Designing a minibinder against a bacterial zinc-dependent peptidase

The starting design is an 89-residue minibinder that lays its first strand alongside a strand of its target, a bacterial zinc-dependent peptidase. All structures and binding changes here are computed predictions, not observations.

Target sequence: MKDIYLLPLGGVSTKILWEISSWLERQFGLPCKIAEGIRVPDGVYSPIRSQYCSSLILQKLRERKPQDALRVLAVANVDLYVPQLNFVFGEADLTSGVAVISLCRLRQEFYGLEPDEALFTDRARKEAVHELGHTFGLTHCHNPNCVMHFSNSLSDTDRKGRRFCTMCEEQLRENLRKVMADEEQGAF

Starting design: MRYSDGSFNLKPLTREKVEKELKKRKKIKEEEIKEGQITEEDEKDFDFIIKKLEEILKSKDPSKAEFSQVKGNIKIVAKDGKLTISPAQ

Predicted complex (target, then binder):
């Protein structure tokens, strides 16, 4: 009934959106739609950082969450920050069921290196699963091979797996049952 | 409740890189306060980071700094010639 929405913020290639959406469907067992893209919300840019505040993006996105969206994962090409860090790969808000990831730092080209589409796709899939997992109530996992393991660097993302460990998968299934039960009750 | 997945790294951890980062953070703090883009809670985390950078600069050899400290919403680690900041949870 309700779907995961993959929401492009600004210009995002169709190819990477398809790669992410197909992987999200496999990992969560839920349909994933690619929504019509929107511009990055106004009022979230920091000129001195040359970055966009992910927390403010999430705040504005929850005000616009489609009624038929179970979860929204926004995908952007702009560089994201939270005040405490120099940048973030993504951020999730569990309460509202919205998350955001940025693709720009996942590309080799960002670092002046030769392009690698397979590596980029793998990284994007990991970050998408990670942030969407948070929206379903998963926390950071101590298993270094689990996609829910915290990434402090791109190397950390490359080392961890693209799938949930057994414990996180079991927790996800339990949390999904609760979410789907609440949605059936709210539908009436 | 929010979860952030991101990074702050200085590697190699040198006096020059710490000085540059400290100057950058003080400038960003001033601008974000002026523009109303920072909460009081975020400002406390920012001040903690600035304090730790200042402590590293006062040390005899910043490249040898070793500590791990959690305060507020962040964890700061200096180890193996590298400084990292991550969410506390």
């Amino acid at each position: 009934m309700k779907d995961i929405y993959l929401l492009p913020l600004g210009g995002v290639s169709t190819k990477i959106l398809w790669e992410i959406s197909s992987w999200l469907e496999r990992q969560f067992g839920l349909p994933c739609k690619i929504a019509e893209g929107i511009r990055v919300p106004d009022g979230v840019y920091s000129p001195i950082r040359s970055q966009y505040c992910s927390s403010l993006i999430l705040q504005k996105l929850r005000e616009r969450k489609p009624q038929d969206a179970l979860r929204v994962l926004a995908v952007a090409n702009v560089d994201l920050y939270v005040p405490q860090l120099n940048f973030v790969f993504g951020e999730a808000d569990l309460t509202s069921g919205v998350a955001v990831i940025s693709l720009c730092r996942l590309r080799q080209e960002f670092y002046g290196l030769e392009p690698d589409e397979a590596l980029f796709t793998d990284r994007a899939r990991k970050e998408a699963v990670h942030e969407l997992g948070h929206t379903f109530g998963l926390t950071h996992c101590h298993n270094p091979n689990c996609v829910m393991h915290f990434s402090n660097s791109l190397s950390d993302t490359d080392r961890k797996g693209r799938r949930f460990c057994t414990m996180c998968e079991e927790q996800l299934r339990e949390n999904l049952r609760k979410v789907m039960a609440d949605e059936e009750q709210g539908a009436f | 409740m929010r979860y952030s997945d991101g990074s702050f790294n200085l590697k190699p951890l040198t006096r020059e890189k710490v000085e540059k980062e400290l100057k950058k953070r003080k400038k960003i703090k001033e601008e974000e306060i002026k523009e109303g883009q920072i909460t009081e809670e975020d400002e406390k985390d920012f001040d903690f980071i600035i304090k730790k950078l200042e402590e590293i600069l006062k040390s005899k050899d910043p490249s040898k700094a070793e500590f791990s400290q959690v305060k507020g919403n962040i964890k700061i680690v200096a180890k193996d010639g590298k400084l990292t900041i991550s969410p506390a949870q």

Residues belong to the binder unless marked as the target's. Along strand 1, Y3, D5 and S7 form backbone hydrogen bonds with the target between N86 and A92, while R2 makes a salt bridge to target E91. Helix 1 rests against target I48 and R49, and helix 2 against target P83 and Q84. This is our first working design.

1. With I28W, predicted affinity is about maintained. The helix 1 isoleucine touches target I48 and R49; tryptophan keeps the latter but trades I48 for target N86. E32 loses its salt bridge to target R49, so gains and losses may cancel. The working design stays.

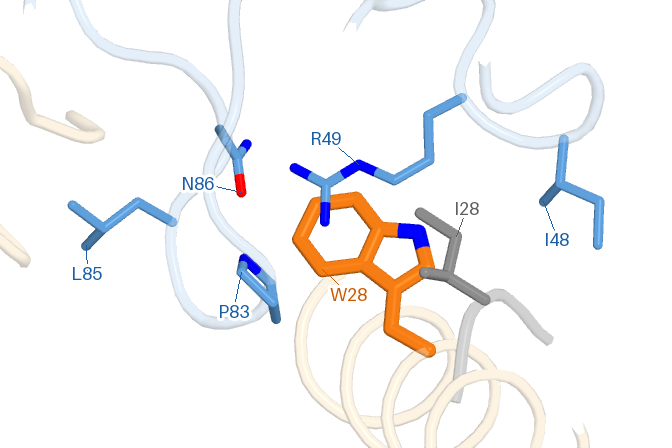
I28W near target I48, R49 and N86, with the old side chain gray, the new one orange and target residues blue. The close-ups each come from a single predicted structure, whose polar contacts are dashed; the description keeps to bonds found in a majority of the models.

2. For Y3N with S7Y, the model expects binding to fall. Y3 lies against target L94, H134 and T139, and S7 against target F87. The mutant cannot be placed reliably, so its contacts are unknown. Lost ring packing or added bulk could be responsible, and neither mutation is kept.

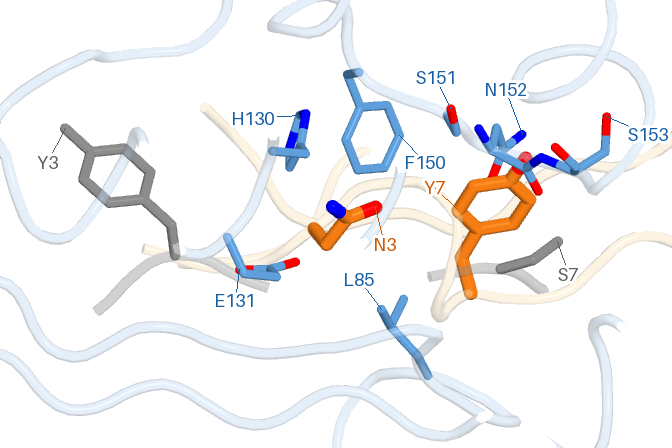
Y3N and S7Y laid onto the earlier design's pose, with target H130, F150 and N152.

3. R2G with P87A reduces modelled engagement of the target. Glycine cannot supply R2's salt bridge to target E91 or its hydrogen bond to target S55, and alanine replaces the strand 4 proline that meets target F150. No dependable pose emerges to separate these effects, and both are dropped.

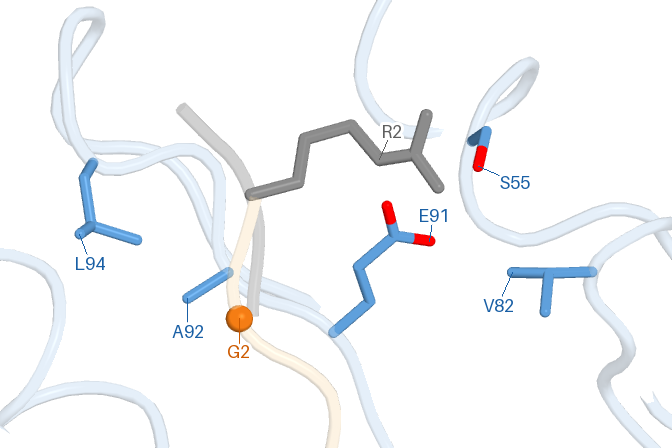
R2G beside target S55 and E91.

4. Y3M with D42L presumably makes a weaker binder than the working design. Methionine removes the ring beside target H134, while leucine in helix 2 cannot reproduce D42's hydrogen bond to target Q84. Either loss might matter, but the mutant's placement is uncertain. It is set aside.

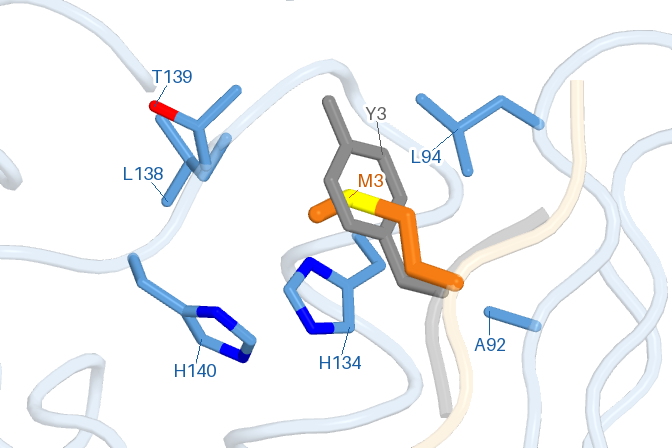
Y3M beside target L94, H134 and T139.

5. With R2T, I28V and D45T present, the binder's hold is predicted to loosen. The original side chains reach target S55 and E91, target I48 and R49, and target Q84, respectively. Short, branched replacements may fall short of these partners, though there is no trustworthy pose to check. None is retained.

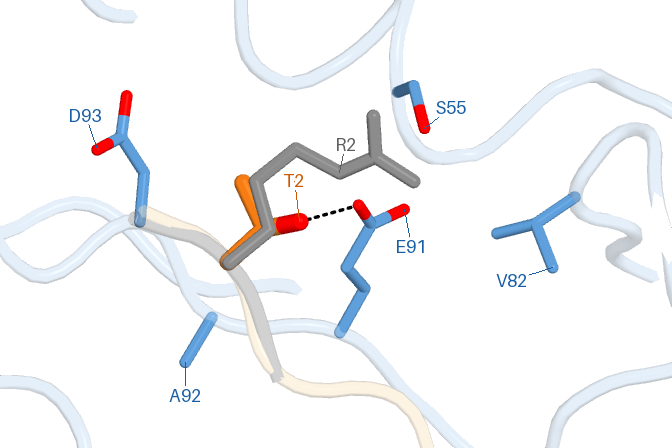
R2T beside target S55 and E91.

6. With S7A, I28W and D45E, predicted affinity improves. A7 rests on target N152, giving up serine's hydrogen bonds. W28 again meets target R49 and N86, and E45 keeps the hydrogen bond to target Q84 without the packing. Elsewhere, D5 gains a hydrogen bond to target H134, and E21 to target N86. Since I28W alone is neutral, the gain probably needs at least one of its companions. All three enter the working design.

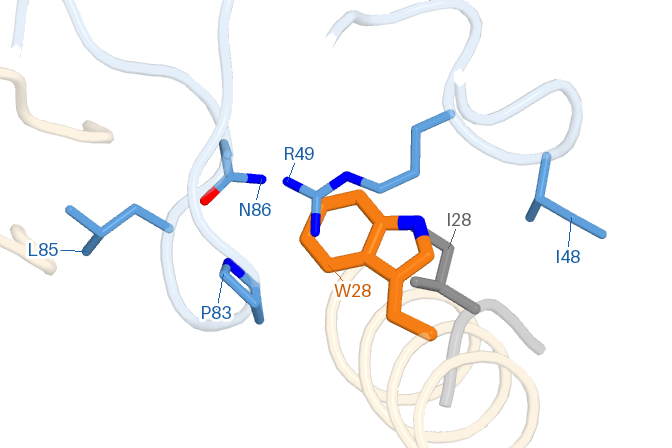
I28W among target I48, R49 and N86.

7. For F8V, R25Q and K27E, the model expects binding to drop. In the working design, F8 touches target N86, K27 touches target I48, and R25 hydrogen-bonds to the target's N86 and Q84 backbone. Without a reliable pose, the loss cannot be assigned to any one mutation. The working design stands.

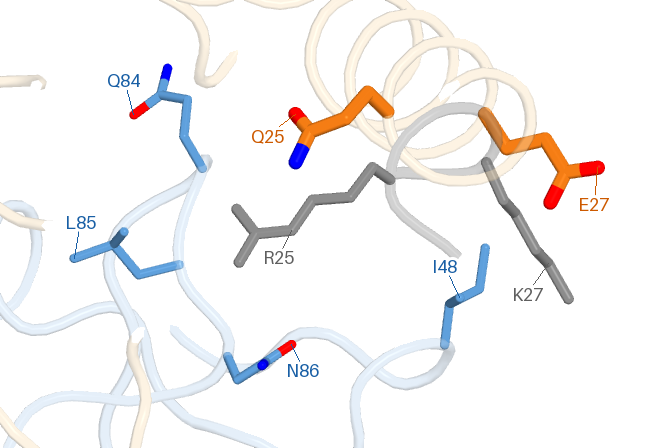
R25Q and K27E near target I48, Q84 and N86.

8. W28Y improves modelled engagement. The ring leaves target N86 and settles against target I48 and R49, while S4 gains a hydrogen bond to target E91 and A7 regains backbone pairing with target N86. Isoleucine also reaches target I48, so that contact alone is an unlikely explanation; a flat ring smaller than tryptophan's may fit this loop better. Y28 is carried forward.

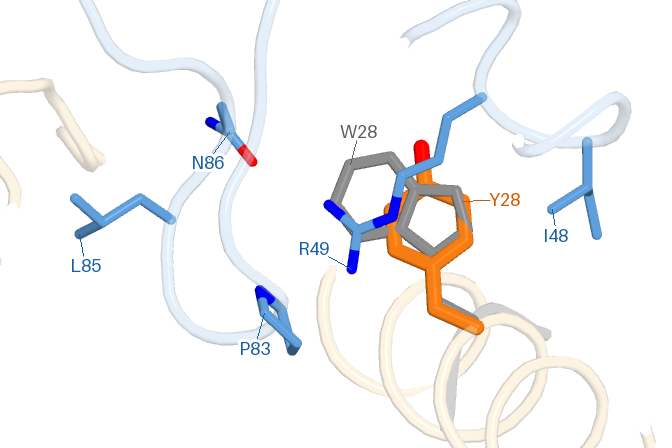
W28Y beside target I48, R49 and N86.

9. A7Y, Y28R and Q89V are expected to make a far weaker binder. Y7 extends beyond alanine's contact with target F87 to target F89, F150, N152 and S153, and V89 keeps the backbone hydrogen bond to target H140. R28, however, loses the ring's packing and brings positive charge close to target R49. Repulsion is a plausible cause, although it is not isolated. The mutant is discarded.

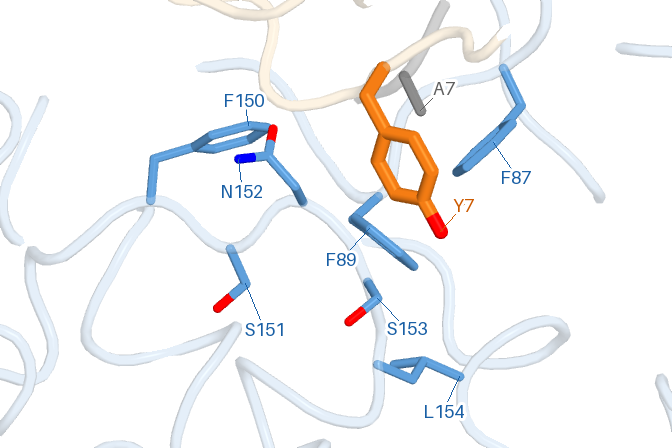
A7Y among target F87, F89, F150 and N152.

10. With R25Q and Q37R present, the predicted hold loosens greatly. Q25 keeps arginine's hydrogen bond to target N86 but loses the one to the target's P83 backbone. In a binder loop, R37 exchanges contacts with target G43 and L56 for a hydrogen bond to target Y81. Either change could be costly, and neither is kept.

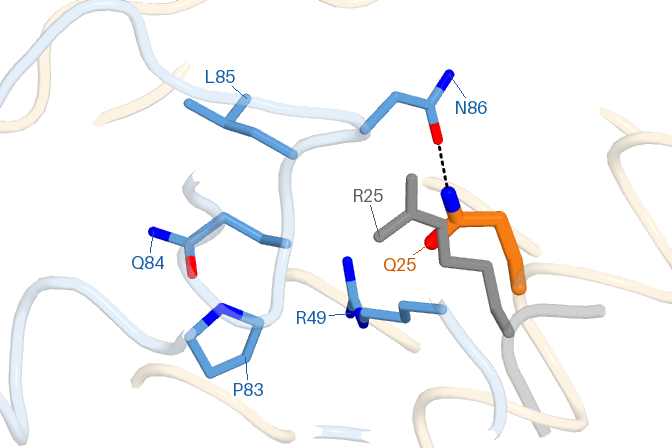
R25Q near target P83, Q84 and N86.

11. With R25Q alone, predicted affinity worsens sharply. The mutant has no reliable pose, but this time the responsible mutation is clear. Arginine's length and hydrogen-bond donors probably secure the target backbone around P83, outweighing its closeness to the positive target R49. R25 stays.

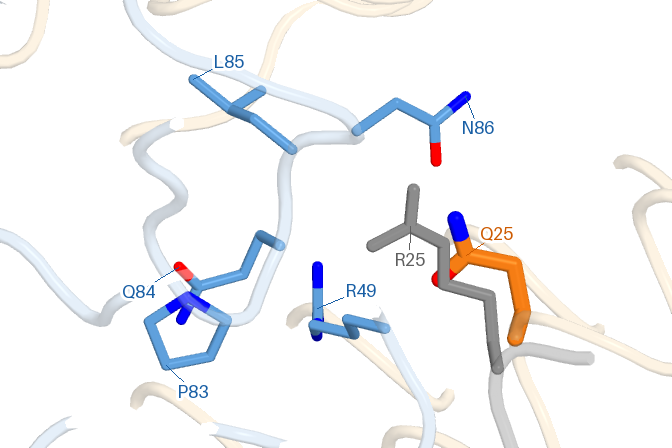
R25Q with target R49, P83 and N86.

12. For R2K with R25V, the model expects binding to fall steeply. K2 keeps its charge but leaves target S55 and E91, resting on target D93 near the like-charged target R62. V25 makes no lasting contact. Given the previous mutant, losing R25 may be enough to explain this. Both are dropped.

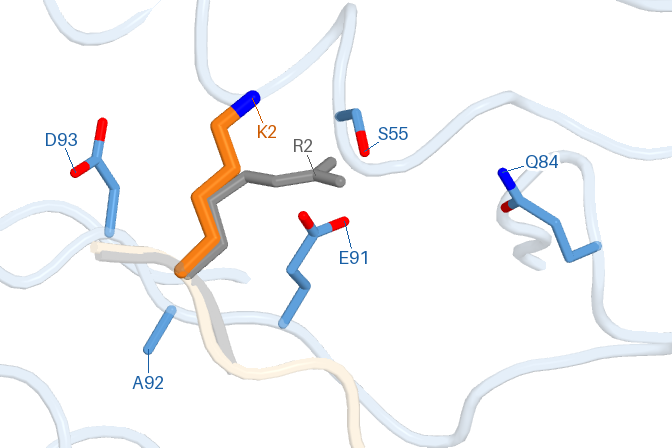
R2K near target S55, E91 and D93.

13. Y3L with A7V leaves predicted binding on par with the working design. Leucine preserves tyrosine's backbone pairing with target A92 and its packing against target H134 and T139, and adds target L94. V7 gives up pairing with target N86 and F87 and leans on target N152. A ring at position 3 seems dispensable in this combination, but the working design is unchanged.

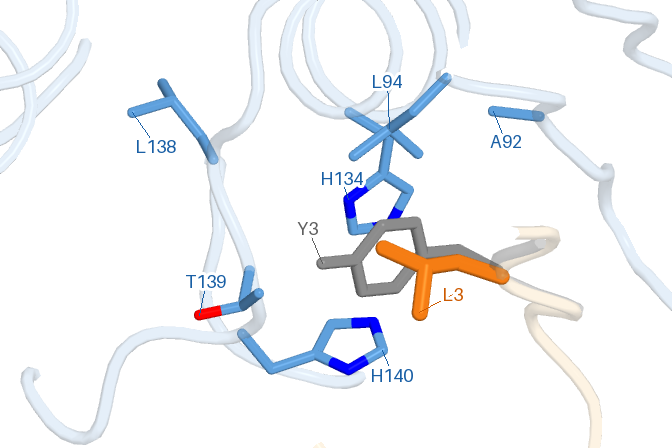
Y3L among target A92, L94, H134 and T139.

14. With S4R, N9S and Y28V present, the hold is predicted to loosen. R4 turns serine's hydrogen bond with target E91 into a salt bridge and also reaches target S55 and Q84. S9 loses a marginal contact with target N152, and V28 only grazes target I48 and R49. Losing the tyrosine's packing may outweigh the new polar contacts. None is adopted.

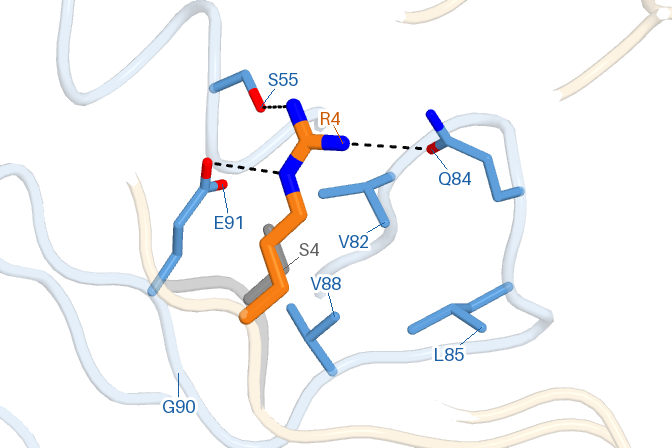
S4R among target S55, V82, Q84 and E91.

15. With F8V and E45D, predicted affinity improves greatly. F8 now touches only target L85, whereas V8 meets target L85 and N86; valine is also well suited to strands. D45, the original residue, keeps the hydrogen bond to target Q84 and recovers the packing there. Hydrogen bonds also form from N9 to the target's N152 backbone and from E21 to target N86. The two mutations cannot be credited separately, and both are kept.

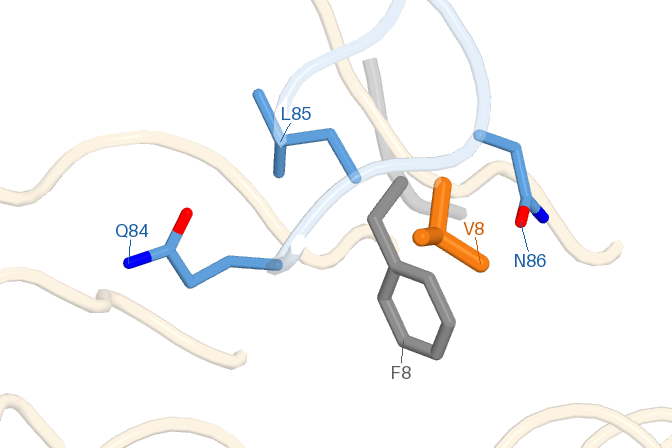
F8V beside target Q84, L85 and N86.

This last mutant is the best design overall. It differs from the start by S7A, F8V and I28Y, and is predicted to bind far better, with a confidently modelled interface.

Final design: MRYSDGAVNLKPLTREKVEKELKKRKKYKEEEIKEGQITEEDEKDFDFIIKKLEEILKSKDPSKAEFSQVKGNIKIVAKDGKLTISPAQ

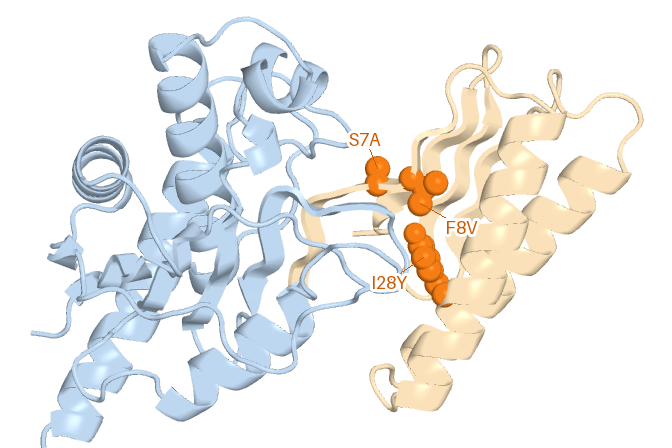
The final complex, with the target pale blue, the binder pale orange and the side chains that differ from the start as orange spheres.

The predictions favor a binder whose first strand pairs with the target from N86 to A92. Along it, they favor a sizeable packing side chain at position 3, tyrosine or perhaps leucine, with compact alanine and valine at 7 and 8, although these preferences come from combined mutations. D5 hydrogen-bonds to target H130, H134 and H140, but is never varied.

The clearest preferences lie in helix 1: arginine at 25 to reach the target backbone at P83 and Q84, and tyrosine at 28 to cover target I48 and R49. In helix 2, the best design has aspartates at 42 and 45 hydrogen-bonding to target Q84. Above all, the predictions argue against replacing R25. Less directly, they disfavor replacing R2, tyrosine at 7, and valine or arginine at 28, even in mutants that gain contacts elsewhere.